The target is an SMI1/KNR4 family protein from Actinomycetes.

Target sequence: MNKANYSERLAPAGLIFLGLMGRESPLVPPTLAALAPGYPPESGAWPRAVVGTDVPDFIAIANAGWFEISLRGGLVVDDREFLVAVEISEGDWWWAHVKLAECWDMMGAGSAAALGTGFGVPDFAMLSLAGDVIVCGTAGGDMIGAVVVNKFHDLTGLRELADWKAGWPGTPQQERHAARRWLESIDH

Starting minibinder sequence: LHLSKRRRRGVIEEIPFYTYKAVKKGIPLENSIFREVATLIGNDQVDYLSQYSDQELADLLKEVKGLF

In silico complex, binder last:
Amino acid sequence: MNKANYSERLAPAGLIFLGLMGRESPLVPPTLAALAPGYPPESGAWPRAVVGTDVPDFIAIANAGWFEISLRGGLVVDDREFLVAVEISEGDWWWAHVKLAECWDMMGAGSAAALGTGFGVPDFAMLSLAGDVIVCGTAGGDMIGAVVVNKFHDLTGLRELADWKAGWPGTPQQERHAARRWLESIDH
Amino acid sequence: LHLSKRRRRGVIEEIPFYTYKAVKKGIPLENSIFREVATLIGNDQVDYLSQYSDQELADLLKEVKGLF
Repeated sequence: MNKANYSERLAPAGLIFLGLMGRESPLVPPTLAALAPGYPPESGAWPRAVVGTDVPDFIAIANAGWFEISLRGGLVVDDREFLVAVEISEGDWWWAHVKLAECWDMMGAGSAAALGTGFGVPDFAMLSLAGDVIVCGTAGGDMIGAVVVNKFHDLTGLRELADWKAGWPGTPQQERHAARRWLESIDH
Repeated sequence: LHLSKRRRRGVIEEIPFYTYKAVKKGIPLENSIFREVATLIGNDQVDYLSQYSDQELADLLKEVKGLF
């Protein structure tokens, strides 16, 4: 994967690259944030906005859904700035600080580029600047969309996974440190 | 089923996590694949699981999570 020029990598989505967050920041690691939707809330379900890929204009509908749920959930606020997971080097993910441009396309051009699986479907993780709201792209079967996860420091399962990763010999050292730092930040 | 490199790696990491939890809770591992994962450590678990397809890994994760 090309690791250079985050601006070029994010431009297809309409995301203006402002810089990488400091690695010492006590933020949920991007790899854990991407898994957070799989850890359901104690009651109800995480808010979702999804559309079938057989629906006319499904990209536009999915983009509108992402924006609506991101506004409602608190990812996108007045300054239009948030964090998006980027690969720094092979297997090393961190948070890029971005601004949402006037023209944007998360589910189409963005997901065909850095925000997708490499097969043109959404596969992104986003975090509010405050570090308390996760928004992930989702795809399954014949649908695409987005899901919002909040209050995720209260998710016992996600915290257990973080603790496991922090101690698991298969986890790269930088990721182990990031997981430990995040857990320490929420334990006091 | 196509998993991105990141999603595939995440599944490969979660399978040992849930296998370990099952062992610690005394939940029997009837599927021999999880028993093999339980005998391996770290990157040996990654190497073992890397032989499976994206769909097989997704199914394995669903199965091991379903023990709980």

All structures and binding effects described here are predicted by computation, and none has been measured.

## Variant 1: K5V+E13D+Y18F

Predicted affinity falls sharply with K5V+E13D+Y18F, and the starting design remains the incumbent. In the binder's first helix, Lys5 and Glu13 originally form salt bridges with target Glu90 and Lys165, and Tyr18 hydrogen-bonds to target Tyr39. The mutations remove a charge, shorten an acid and delete a hydroxyl. The variant has no reliable placement, and their effects cannot be separated.

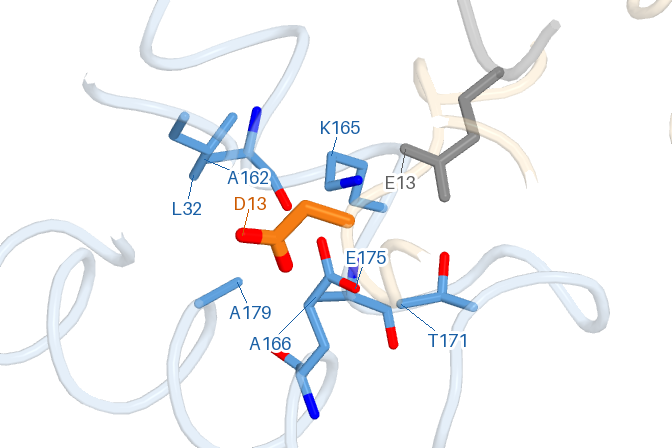
E13D overlaid on the earlier pose near target Lys165 and Glu175, with the old side chain gray, the new one orange and target residues blue. The close-ups each come from a single predicted structure, whose polar contacts are dashed; the text follows the consensus of the predictions, so the two can differ.

## Variant 2: R7K+V46I

R7K+V46I leaves predicted affinity about the same, so the incumbent stays. Lys7 preserves the salt bridge to target Asp123 but loses arginine's hydrogen bond to the target Gly137 backbone. In the third helix, Ile46 keeps valine's contact with target Trp168 and also reaches Gly170. These conservative changes may be individually neutral or may offset each other.

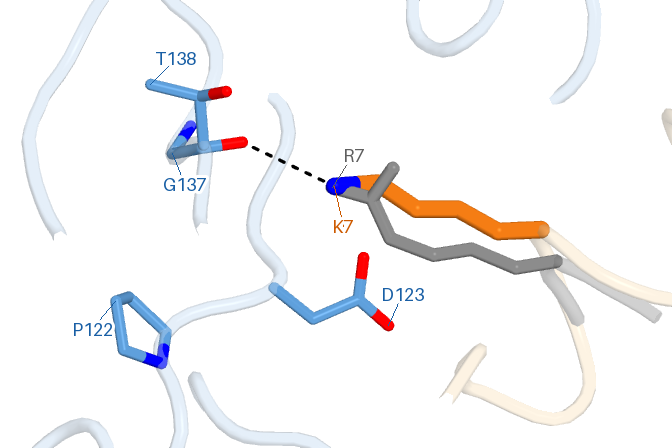
R7K beside target Asp123 and Gly137.

## Variant 3: S4Q

The modelled interaction gets weaker with S4Q, which is not kept. Ser4, in the loop before the first helix, rests against target Thr117 and hydrogen-bonds to Asp123. Glutamine still touches Asp123 but loses both original interactions, suggesting that a short polar side chain fits better.

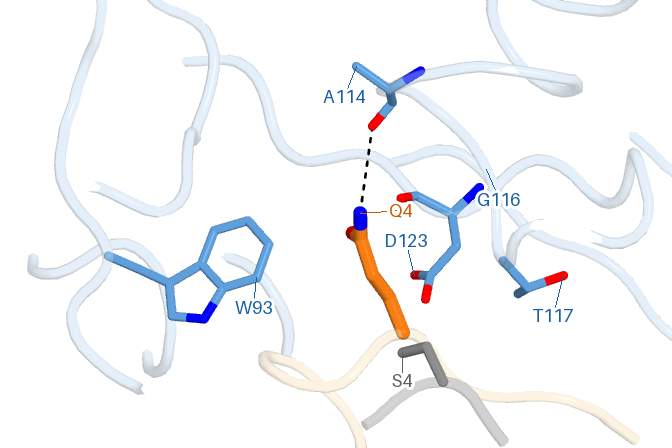
S4Q with target Thr117 and Asp123.

## Variant 4: V46E

V46E ranks far lower than the incumbent. Valine lies against target Trp168, whereas glutamate only grazes it, and binder Arg7 also loses its hydrogen bond to target Gly137. A charged group is probably a poor substitute for hydrocarbon beside this indole ring.

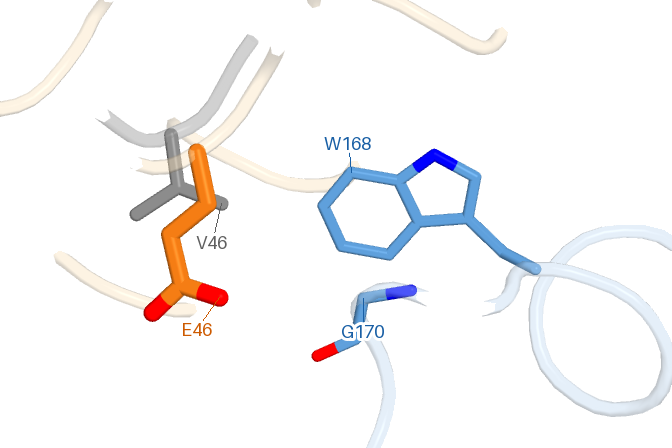
V46E near target Trp168 and Gly170.

## Variant 5: S4F+E13V+F17H

With S4F+E13V+F17H, predicted affinity is much lower and the binding mode becomes uncertain. The binder gives up the Ser4 hydroxyl and the Glu13 charge. Its Phe17, which sits against target Glu160, Leu161 and Trp164, becomes a smaller, more polar ring. Any of these could contribute.

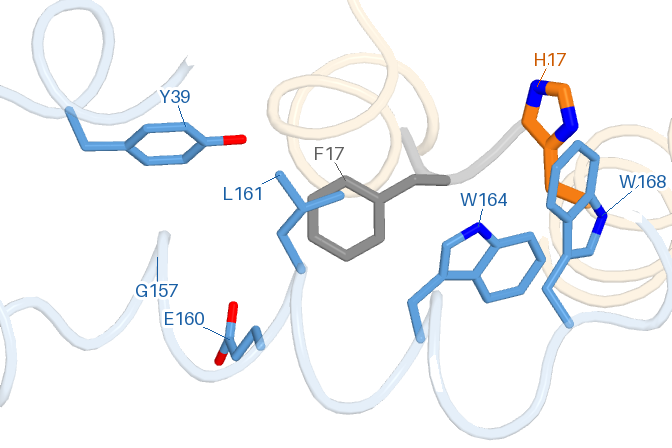
F17H overlaid on the earlier pose near target Glu160, Leu161 and Trp164.

## Variant 6: E14G

E14G greatly weakens the modelled interaction. In the incumbent, Glu14 contacts target Leu35 and Leu161 and hydrogen-bonds to Tyr39. Glycine has no side chain to fill this space and tends to destabilize helices, either of which could explain why no dependable complex emerges.

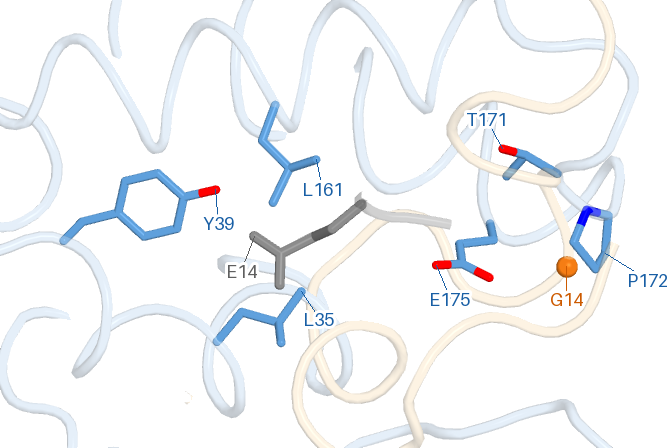
E14G overlaid on the earlier pose among target Leu35, Tyr39 and Leu161.

## Variant 7: P16Q+K21N+G42W

Predicted affinity falls steeply for P16Q+K21N+G42W, whose placement is unresolved. Binder Pro16, which contacts target Trp168, becomes polar, and Asn21 cannot reproduce lysine's salt bridge to target Glu160. Trp42 adds bulk to a binder loop that skims target residues 168–170. No single cause can be assigned.

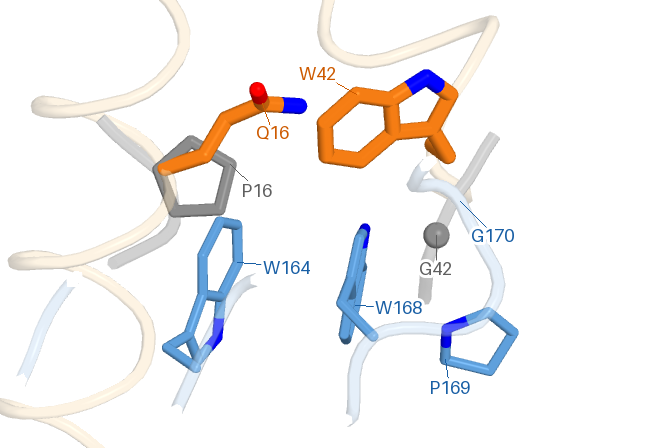
G42W and P16Q near target Trp164, Trp168 and Pro169.

## Variant 8: E13W

E13W ranks far below the incumbent, with no trustworthy pose. Binder Glu13 touches target Trp168 and pairs with Lys165, although it also lies near the like-charged Glu175. Tryptophan would relieve that repulsion, but the lost salt bridge or the added bulk appears to matter more.

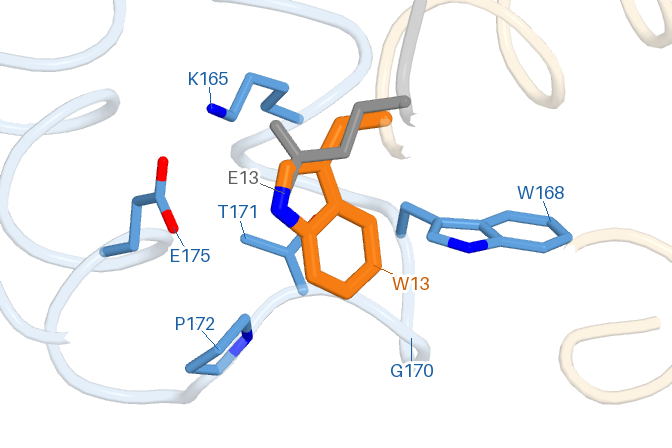
E13W near target Lys165, Trp168 and Glu175.

## Variant 9: H2K+E14L

Predicted affinity rises with H2K+E14L, which becomes the incumbent. Lys2 touches target Phe119 as histidine did. Leu14 retains the contacts with target Leu35 and Leu161 while giving up the hydrogen bond to Tyr39, and binder Arg7 loses its bond to target Gly137. Replacing an acid with a hydrophobic residue between two leucines plausibly explains the gain, although neither mutation is tested alone.

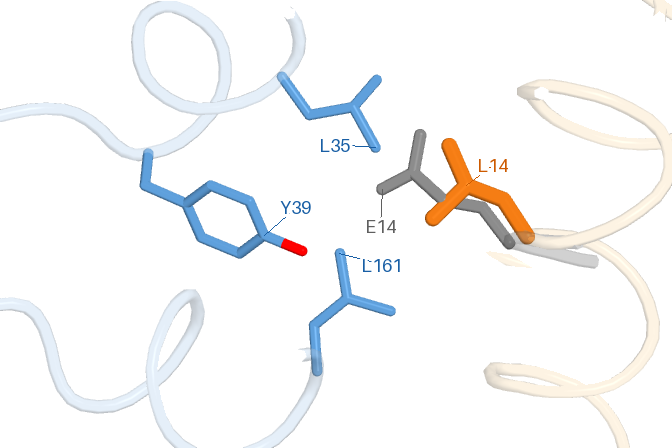
E14L among target Leu35, Tyr39 and Leu161.

## Variant 10: G10S

The modelled interaction gets stronger with G10S, and the mutation is carried forward. Gly10 makes no persistent target contact, whereas serine reaches target Leu35, one helical turn from binder Leu14. The small side chain probably fills a gap and may also steady the helix.

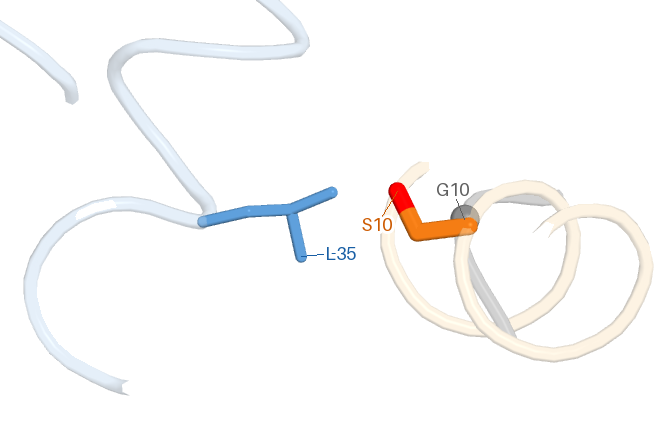
G10S beside target Leu35.

## Variant 11: F17E

Predicted affinity is far lower with F17E, and the binder cannot be placed with confidence. The mutation removes the ring that meets target Leu161 and Trp164 and would put a negative charge near target Glu160. Both lost packing and repulsion are plausible causes.

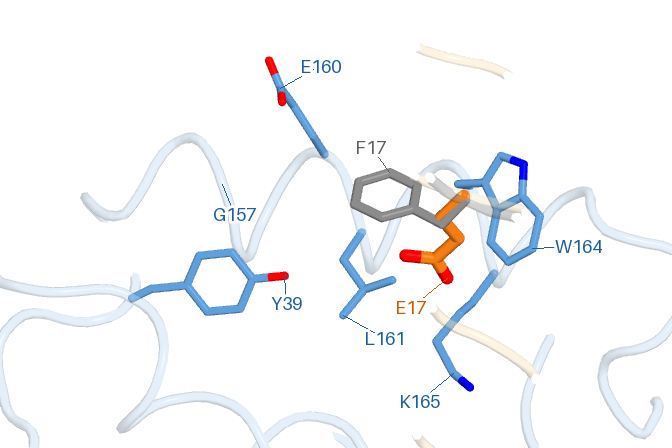
F17E overlaid on the earlier pose near target Glu160, Leu161 and Trp164.

## Variant 12: F17M

F17M also ranks much lower. Methionine still contacts target Leu161 and Trp164 but no longer reaches Glu160. Hydrophobicity alone therefore seems insufficient, and the site appears to favor the broad, rigid ring of phenylalanine.

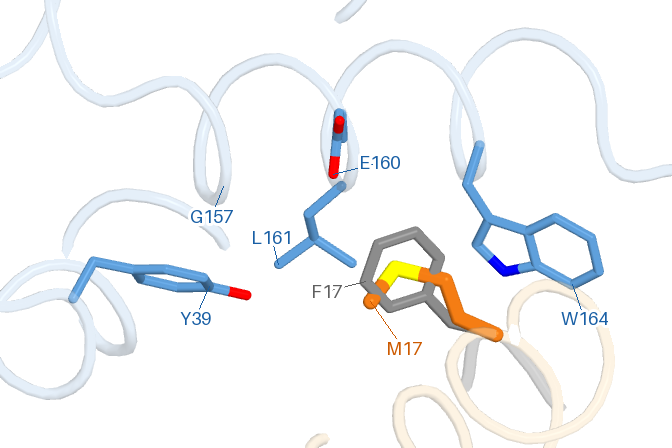
F17M with target Glu160, Leu161 and Trp164.

## Variant 13: G42P

G42P makes the modelled interaction much weaker. Proline settles against target Trp168 and Pro169, which glycine only brushes, so the contacts do not explain the loss. The binder loop may need a backbone conformation that glycine allows.

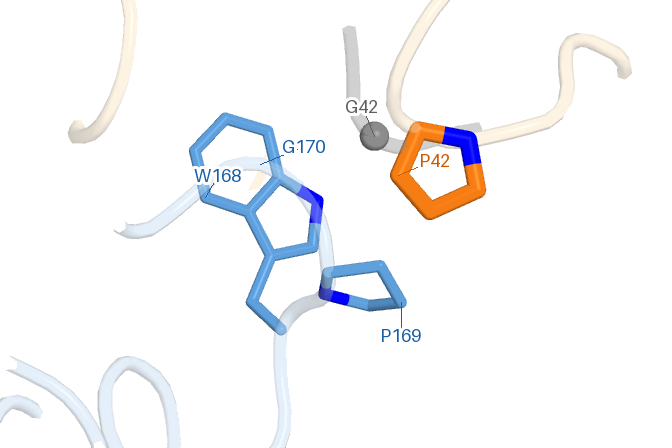
G42P beside target Trp168, Pro169 and Gly170.

## Variant 14: K2H+L3F+P16I

Predicted affinity is higher with K2H+L3F+P16I, making it the new incumbent. The restored His2 keeps the contact with target Phe119, which Phe3, like leucine before it, hardly reaches. Ile16 extends proline's contact with target Trp168 to Trp164 as well. This wider hydrophobic contact and the removal of a proline from the helix are attractive explanations, but P16I is not isolated.

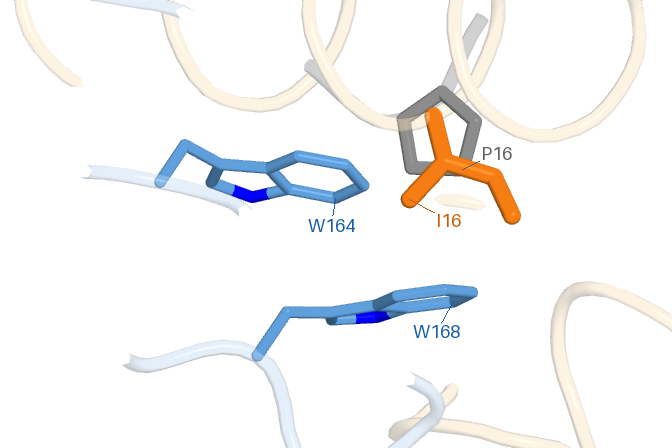
P16I against target Trp164 and Trp168.

## Variant 15: E13R+G42L+N43F

E13R+G42L+N43F lowers predicted affinity drastically and yields no credible pose. Arg13 would face target Lys165 with a like charge, in place of the salt bridge. Leu42 and Phe43 add bulk where the binder only skirts the target loop around Gly170. The mutations cannot be judged individually.

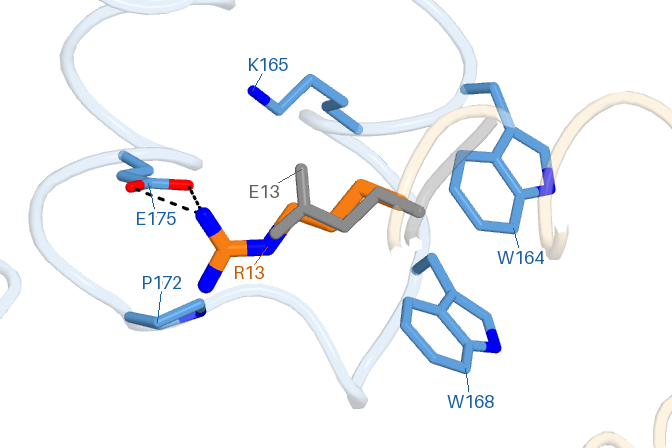
E13R near target Lys165, Trp168 and Glu175.

## Variant 16: L14V+Y20F+Q45W

The modelled interaction is far weaker with L14V+Y20F+Q45W. Val14 still touches target Leu35 and Leu161, but Phe20 loses tyrosine's contact with target Trp164. Trp45 lies against target Trp168 without glutamine's hydrogen bond, and binder Ile41 leaves target Pro169. Hydrogen bonds gained from binder Tyr18 and Lys65 to target Tyr39 and Gly38 apparently do not compensate.

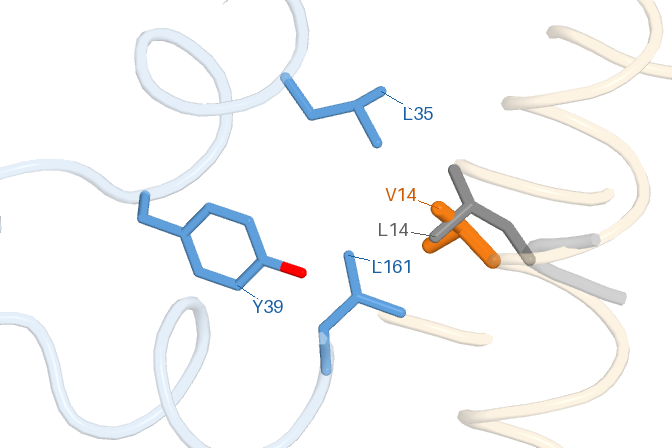
L14V among target Leu35, Tyr39 and Leu161.

## Variant 17: N43E

N43E ranks far lower, with its position on the target left uncertain. Asn43, in the binder's third helix, makes only marginal contact with target Gly170, which does not account for so large an effect. Asparagine may instead support the binder's local structure.

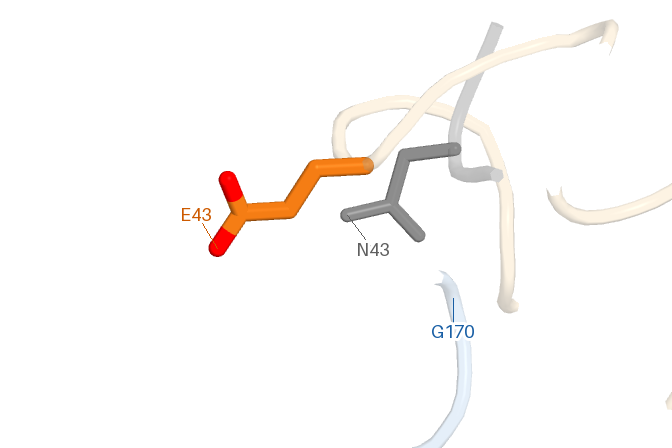
N43E overlaid on the earlier pose near target Gly170.

## Variant 18: F3E+E13F

Predicted affinity falls heavily with F3E+E13F, and no reliable complex is obtained. Binder Phe3 is peripheral, whereas Glu13 contacts target Trp164 and Trp168 and pairs with Lys165. Losing that glutamate is the likelier cause, consistent with E13W, although F3E may contribute.

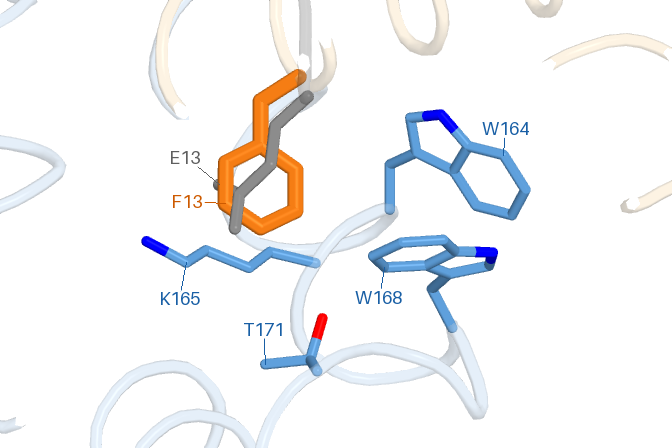
E13F near target Trp164, Lys165 and Trp168.

## The final design

The best design is variant 14, which differs from the start by L3F+G10S+E14L+P16I. Its predicted affinity is much higher than the starting design's, and its interface is modelled with confidence.

Final sequence: LHFSKRRRRSVIELIIFYTYKAVKKGIPLENSIFREVATLIGNDQVDYLSQYSDQELADLLKEVKGLF

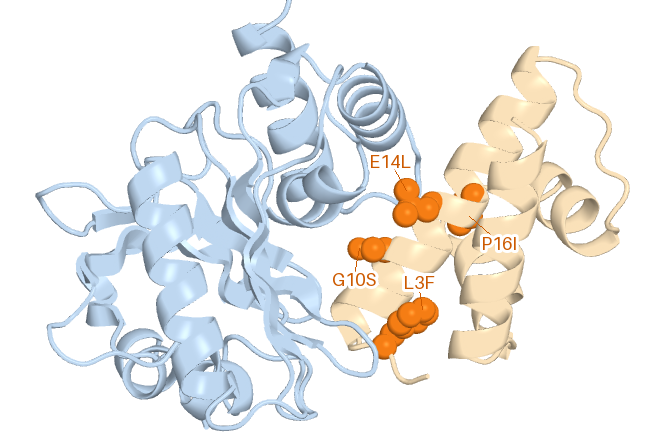
The final complex, with the target pale blue, the binder pale orange and the side chains that differ from the start shown as orange spheres.

## What the predictions favor

The binder's first helix carries most of the interface. The predictions favor phenylalanine at position 17 against target Leu161 and Trp164, and a small side chain, serine, at 10 against Leu35. Leucine at 14 and isoleucine at 16 suit the target's leucines and tryptophans respectively, though each arrives with other mutations. Binder Tyr20, Gln45 and a branched hydrophobic residue at 46 complete the contacts around the tryptophans.

Among polar positions, the predictions favor serine at 4 beside target Asp123 and glutamate at 13 opposite Lys165. Every variant replacing Glu13 ranks far lower, although only E13W does so in isolation. The final design also retains salt bridges from binder Lys5, Arg6 and Lys21 to target Glu90, Asp123 and Glu160.

The changes to avoid are an acid at binder position 17 or 46, methionine at 17, glycine at 14 and glutamine at 4. Gly42 and Asn43 are also best left in place, since every variant altering them has much lower predicted affinity despite their slight contact with the target.